# Interface edits in a nanobody against a Methyloversatilis alkyl hydroperoxide reductase

The target is alkyl hydroperoxide reductase/thiol specific antioxidant/Mal allergen from Methyloversatilis.

Target sequence, possibly a single domain: MFLLRSLFAALVLMSVPPTMADELRVQAPQALPAGSAAGLAPLLAPYAGKPLLINFWASWCEPCREEIPALAALHARGIRVLTVAVADREADAQRFLGGAGPGLPLAHDRDQKLSRALGVTLLPYSLVLDARHRVVARVEGAQDWTDASVIATLNRLMQ

Starting nanobody, numbered sequentially along the chain: QVQLVETGGGSVQAGDSLTLSCAASERTESLPLIGWYRQVPGKEREPVAALGISTDSINYADSVEGRFTISRDNAKNTMYLRMSSLKPEDTAVYYCAAWGRVSPSASRLYWGQGTQVTVSS

Here is the predicted structure of the unmutated complex.
Amino acid sequence: MFLLRSLFAALVLMSVPPTMADELRVQAPQALPAGSAAGLAPLLAPYAGKPLLINFWASWCEPCREEIPALAALHARGIRVLTVAVADREADAQRFLGGAGPGLPLAHDRDQKLSRALGVTLLPYSLVLDARHRVVARVEGAQDWTDASVIATLNRLMQ
Amino acid sequence: QVQLVETGGGSVQAGDSLTLSCAASERTESLPLIGWYRQVPGKEREPVAALGISTDSINYADSVEGRFTISRDNAKNTMYLRMSSLKPEDTAVYYCAAWGRVSPSASRLYWGQGTQVTVSS
């Protein structure tokens, strides 16, 4: 008798899914904001014509640090990953990434000009770019990059 | 929700000192990164100083290093920016900011309302 009312109350309290920060949100291709072009152009130049996952993180950001090993594993398997350290000391970012994410490319957005131009106000944050460097997916918050359905979606979007 | 309120702005002469305060609505030792930014009219907001909790490190913009000091008083949930040897180029609206954890999987950036600092030559 009381079990049904407890389940109903629990379901109402759980109506706001915590997974909003974890979801890989696929979208129609959208050009990067014009205001981001100056900061992104040097970072994207090595990847001309190639799809790219961009991950915004910081060494002081615990959920960011926790996902770095899985991003390194994706990169080692041939999924192009670029990491961008936001509001972080370059030495601190380099030191953490060298230990937990060997082989991951690292760029620095020390003054947050790039992250602000992209509307990044939450870390970690990821953008998936197609071969024309249009945004085709995003993640707000940490993602399980080892999840098979996530990997399948990345492979489909980043052909 | 993290709320941040700056005080201590004003008009001073070049060479003077000024201390800004930022009161936080949450415990400052719970905020992984706190800091100060400034904005000159017509320019983008730029970082001035940052203080990390998890890295136990302090970072200053090159233009203020040696002249400005960021600190915190955890008992008062307040951070400070002590500015010395002020120059006319330091004239700006100063904002305190904090990255605060909003869930196990994310941190979010919060801003204060800003306080004006004007340095006359």
């Amino acid at each position: 008798m009381f079990l049904l009312r407890s389940l109903f109350a629990a379901l109402v309290l759980m109506s706001v899914p915590p997974t909003m920060a974890d979801e890989l949100r696929v979208q129609a291709p959208q050009a990067l904001p014009a205001g981001s072009a100056a900061g992104l152009a040097p970072l994207l130049a090595p990847y001309a014509g190639k799809p790219l996952l961009i991950n915004f993180w910081a060494s002081w950001c615990e959920p960011c640090r926790e996902e770095i090993p899985a991003l390194a594993a994706l990169h080692a398997r041939g999924i192009r990953v670029l990491t961008v350290a936001v509001a972080d000391r370059e030495a601190d970012a380099q030191r953490f990434l060298g230990g937990a994410g060997p082989g991951l490319p690292l760029a620095h957005d020390r003054d947050q000009k790039l992250s602000r131009a992209l509307g990044v106000t939450l870390l970690p944050y990821s953008l998936v770019l197609d071969a024309r460097h249009r945004v085709v997916a995003r993640v707000e918050g940490a993602q399980d990059w080892t999840d098979a359905s996530v990997i399948a979606t990345l492979n489909r979007l980043m052909q | 929700q993290v709320q941040l309120v700056e005080t201590g702005g004003g008009s001073v002469q070049a060479g003077d000192s000024l201390t800004l305060s930022c009161a936080a609505s949450e415990r400052t030792e719970s905020l992984p990164l706190i800091g100060w930014y400034r904005q000159v009219p017509g320019k983008e907001r730029e970082p001035v100083a940052a203080l990390g909790i998890s890295t136990d490190s302090i970072n200053y913009a090159d233009s203020v290093e040696g002249r400005f000091t960021i600190s915190r008083d955890n008992a008062k949930n307040t951070m400070y920016l002590r500015m010395s040897s002020l120059k006319p180029e330091d004239t700006a609206v100063y904002y305190c900011a904090a990255w605060g954890r909003v869930s196990p999987s994310a941190s979010r950036l919060y801003w204060g309302q800003g306080t004006q600092v004007t340095v006359s030559s």

All structures and binding outcomes described here are computed predictions, and none comes from an experiment.

## S57->L + N59->G

The CDR2 pair S57->L + N59->G is predicted to bind worse than the starting design, which remains the reference. Binder S57 rests against target R89, whereas leucine only grazes it. Glycine removes the side chain with which binder N59 hydrogen-bonds to target R110 and makes no lasting contact of its own. Either change could account for the loss.

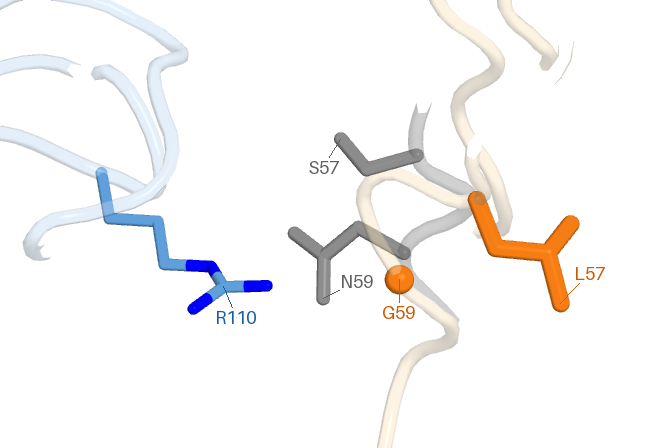
S57->L + N59->G near target R110, with the old binder overlaid on the new pose, old side chains in gray, new ones in orange and the target in blue. Only one of the repeated predictions is pictured each time, with dashes for its possible hydrogen bonds; the text follows the consensus of the predictions, so the two can differ.

## L33->R + P104->H

L33->R + P104->H also underperforms in silico. In CDR1, arginine keeps the leucine's contact with target W60 and adds a hydrogen bond to the backbone of target A87. In CDR3, histidine lies against target M20, replacing a faint contact between proline and target P63. The added contacts do not explain the loss, although placing a charge against a largely nonpolar surface may carry a desolvation cost.

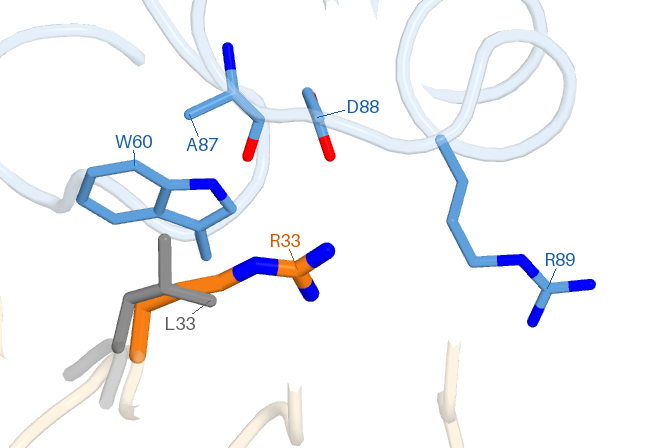
L33->R with target W60, A87, D88 and R89.

## S57->E + W99->M

A large predicted loss follows S57->E + W99->M. In the reference, binder S57 meets target R89, and W99 in CDR3 spans target W60, T121, L122 and L123. The candidate cannot be placed reliably on the target, so its contacts are unknown. A flexible methionine plausibly fails to cover the patch that the broad indole ring occupies, but the glutamate may contribute too.

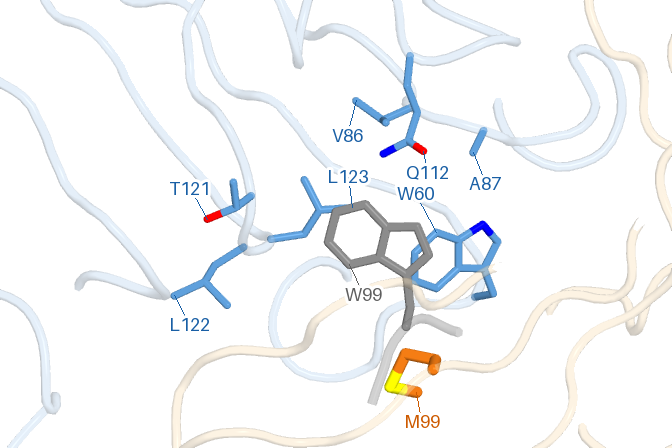
W99->M among target W60, T121, L122, L123 and nearby residues.

## G52->V + S105->R

G52->V + S105->R is predicted to bind far more tightly and becomes the reference. Binder G52 in CDR2 has no stable contact, while valine reaches target W60 and adds nonpolar surface against its ring. In CDR3, R105 preserves the serine's packing and backbone-to-backbone hydrogen bond with target A142, and its side chain also bonds to the A142 backbone. Both additions look favorable, and their contributions cannot be separated.

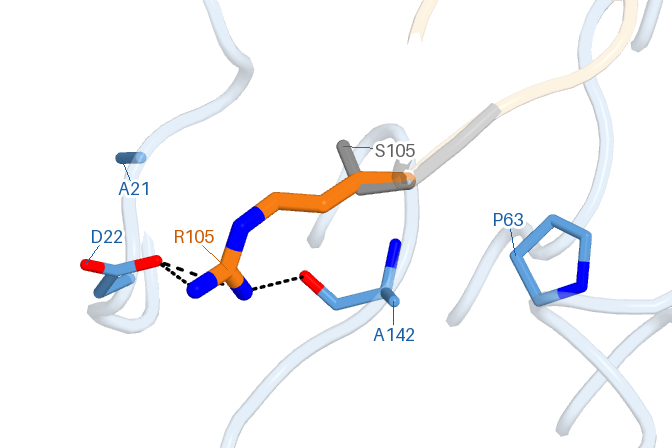
S105->R with target A21, D22, P63 and A142.

## V52->M + S57->D

Against the new reference, V52->M + S57->D is predicted to be highly damaging. Methionine still contacts target W60, though its longer chain may fit less well than valine. Binder S57 only brushes target R89 and D92 in this reference. Aspartate packs against R89 and forms a salt bridge with it, but also brings its negative charge close to D92. Repulsion may therefore offset the new ion pair.

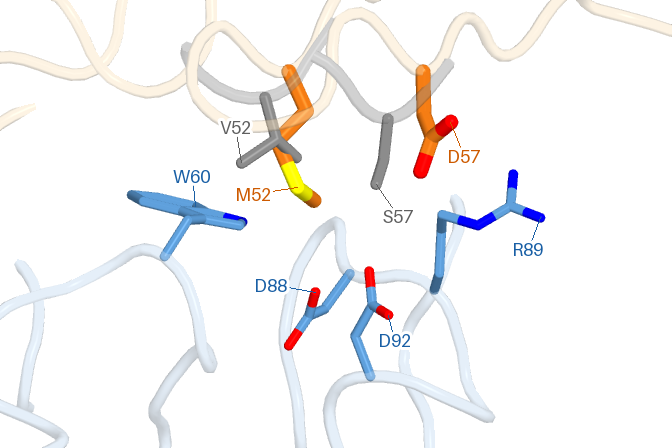
V52->M + S57->D with target W60, D88, R89 and D92.

## S57->N + L109->Y

The candidate S57->N + L109->Y is predicted to bind far more weakly. Asparagine gains a hydrogen bond to target D92, and tyrosine in CDR3 retains the leucine's backbone hydrogen bond with target T121. These contacts offer no clear reason for so large a loss.

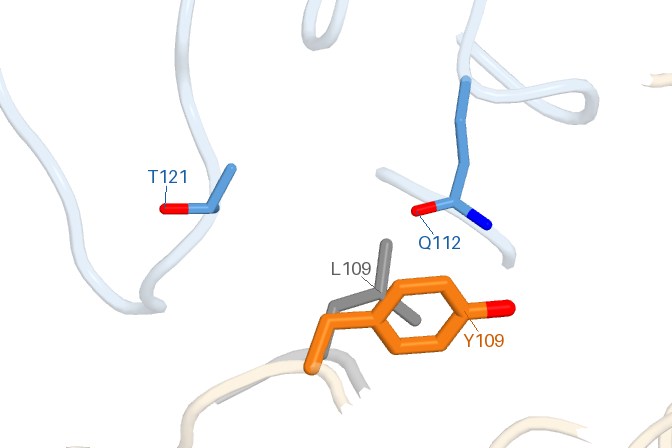
L109->Y beside target Q112 and T121.

## S107->G + L109->Y

S107->G + L109->Y underperforms the reference in silico by a wide margin. Glycine keeps the backbone hydrogen bond to target L123, but tyrosine now packs against and hydrogen-bonds to target Q112, giving up the backbone bond to target T121. Elsewhere, binder P32 loses its packing with target W60, and binder W99 its packing with target T121 and L122. A bulkier residue at 109, a more flexible one at 107, or both may shift how CDR3 sits.

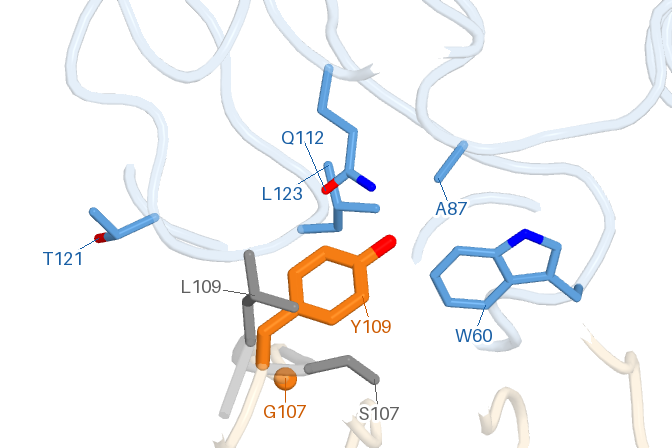
S107->G + L109->Y with target W60, A87, Q112, T121 and L123.

## R108->Y + L109->I

R108->Y + L109->I gives a predicted loss. Binder R108 has only marginal contact with target T121 and L122, whereas tyrosine settles against L122. Isoleucine keeps the backbone bond to target T121 and adds packing there. However, binder A106 no longer packs against target L122, suggesting that the new contacts come at the expense of an existing one.

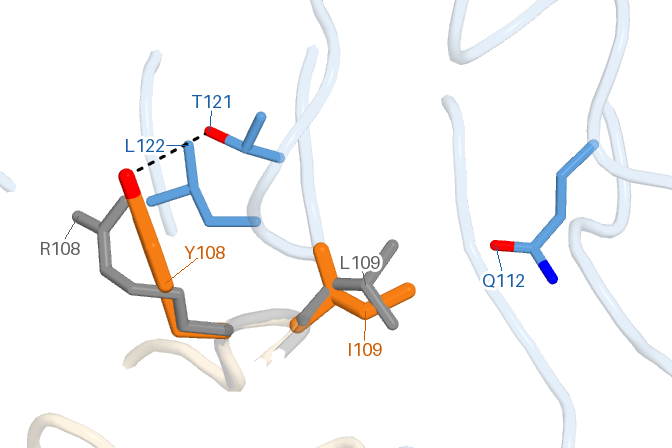
R108->Y + L109->I with target Q112, T121 and L122.

## P32->S + I53->V

P32->S + I53->V is predicted to be advantageous, and both edits join the reference. Serine in CDR1 contacts target W60 as proline does, and neither residue at binder position 53 engages the target steadily. The new contact appears in CDR3, where R101 packs against target P63. The gain may be indirect, arising from a small adjustment of the loops, and cannot be assigned to either edit.

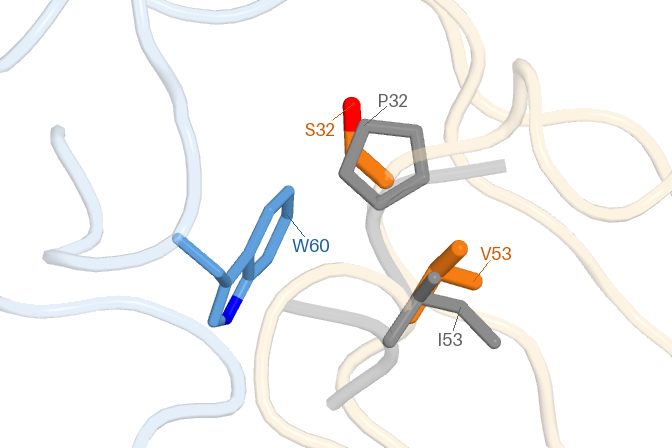
P32->S + I53->V with target W60.

## W99->L

The single edit W99->L is predicted to bind far worse. With tryptophan no longer lying across target W60, T121, L122 and L123, no dependable binding arrangement emerges. Here the loss belongs to position 99 alone. Together with the methionine candidate, it suggests that hydrophobicity is insufficient and that this patch needs the size and flat face of the indole.

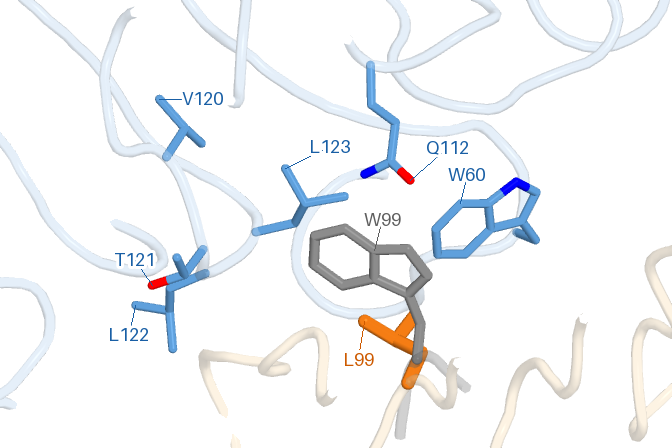
W99->L among target W60, Q112, V120, T121, L122 and L123.

## S107->V

S107->V outperforms the reference in silico and is carried forward. Valine preserves the backbone hydrogen bond with target L123 and adds side-chain packing against target C61, P63 and L123. Binder R101 loses its packing against target E62 but keeps the salt bridge. A compact, branched hydrocarbon probably suits this nonpolar site better than a hydroxyl, which also fits the loss in the candidate containing glycine here.

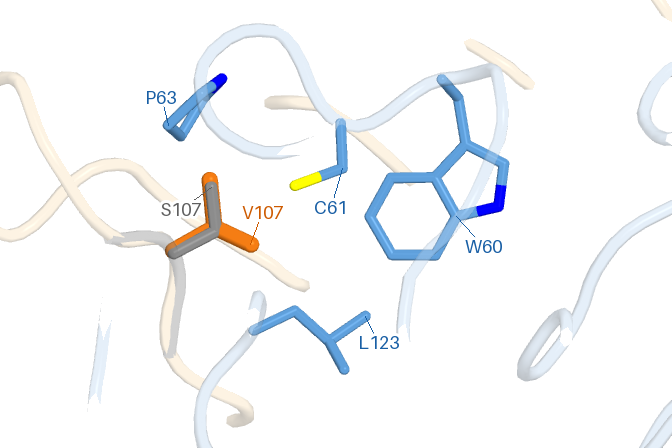
S107->V with target W60, C61, P63 and L123.

## I58->L

I58->L is predicted to be tolerated, with no gain, so the reference keeps isoleucine. Both isomers only skim target R89. This CDR2 position probably lies too near the edge of the interface for branching to matter.

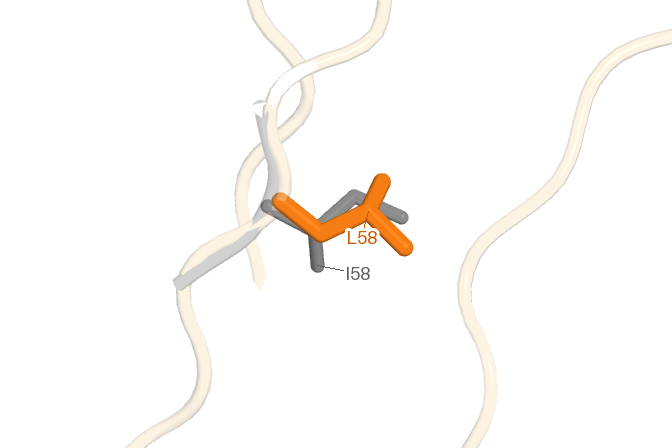
I58->L, with no target residue near enough to be drawn.

## P104->Y

Predicted binding is essentially unchanged by P104->Y, which is not retained. Proline lightly touches target P63 and E66, and tyrosine makes similarly faint contact with target M20 and P63. The aromatic ring apparently finds no surface to settle on.

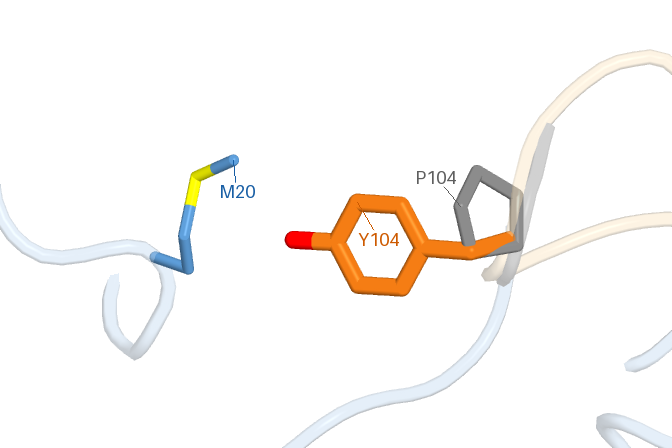
P104->Y near target M20.

## T28->I + I58->K

T28->I + I58->K performs about as well as the reference in silico and does not replace it. Binder position 28 in CDR1 makes no sustained contact with either side chain. Lysine at 58 stays at the fringe of target R89, as isoleucine does, which may explain why the like charge brings no evident penalty.

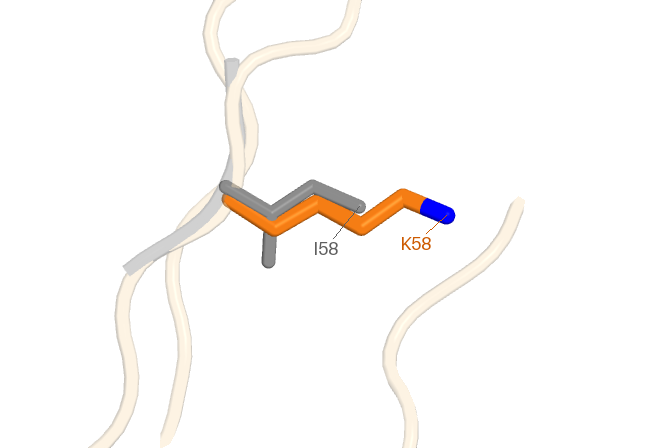
I58->K, with no target residue within drawing range.

## R101->P

R101->P yields neither a predicted gain nor a loss, and the reference keeps arginine. Proline gives up the salt bridge with target E62 and makes no stable contact, while binder R105 gains packing against target A21. The salt bridge may contribute little, or the new packing may compensate for it.

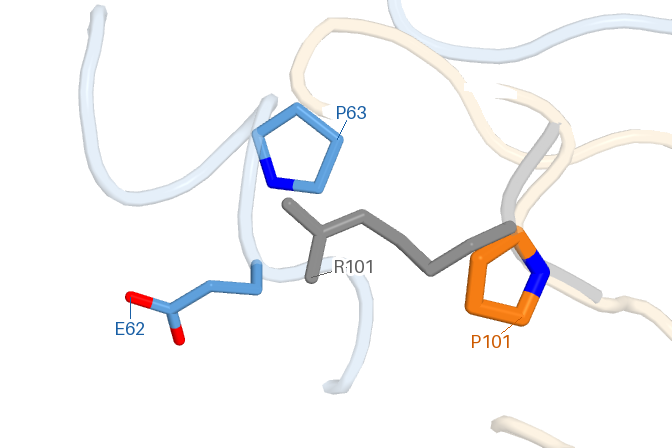
R101->P with target E62 and P63.

## P32->S + G52->V + I53->V + S105->R + S107->V

The best design carries P32->S + G52->V + I53->V + S105->R + S107->V. It is predicted to bind far better than the starting nanobody, and its interface is modelled with confidence.

Final sequence: QVQLVETGGGSVQAGDSLTLSCAASERTESLSLIGWYRQVPGKEREPVAALVVSTDSINYADSVEGRFTISRDNAKNTMYLRMSSLKPEDTAVYYCAAWGRVSPRAVRLYWGQGTQVTVSS

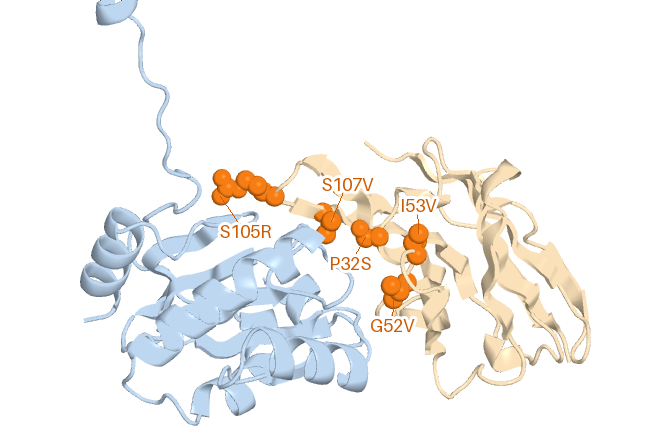
The final complex, with the target in pale blue, the binder in pale orange and side chains that differ from the start as orange spheres.

The predictions favor a binder that covers target W60 and the loop from T121 to L123 with well-fitted nonpolar side chains. The clearest evidence, from single edits, supports tryptophan at binder position 99 and valine at 107. Binder S32, L33 and V52 complete the packing around target W60, and the small A106 lies against target L122. Valine at 52 and arginine at 105 are favored as a pair, as are serine at 32 and valine at 53.

The favored interface also keeps CDR3 backbone hydrogen bonds from R105, V107 and L109 to target A142, L123 and T121, respectively. Framework Y37, R45 and P47 meet target Q112, R116 and D111, and binder N59 now rests against target R89. Binder positions 28, 58, 101 and 104 each accept at least one substitution with little predicted effect.

Above all, the predictions argue against replacing binder W99 with a smaller, nonaromatic side chain. They also disfavor candidates that replace S57 or L109, or that introduce R33, M52, G59, G107 or Y108, although all of these appear only in paired edits. Extra hydrogen bonds or salt bridges do not reliably bring a predicted gain, so the better-supported approach is to add compact nonpolar packing while preserving the CDR3 backbone contacts.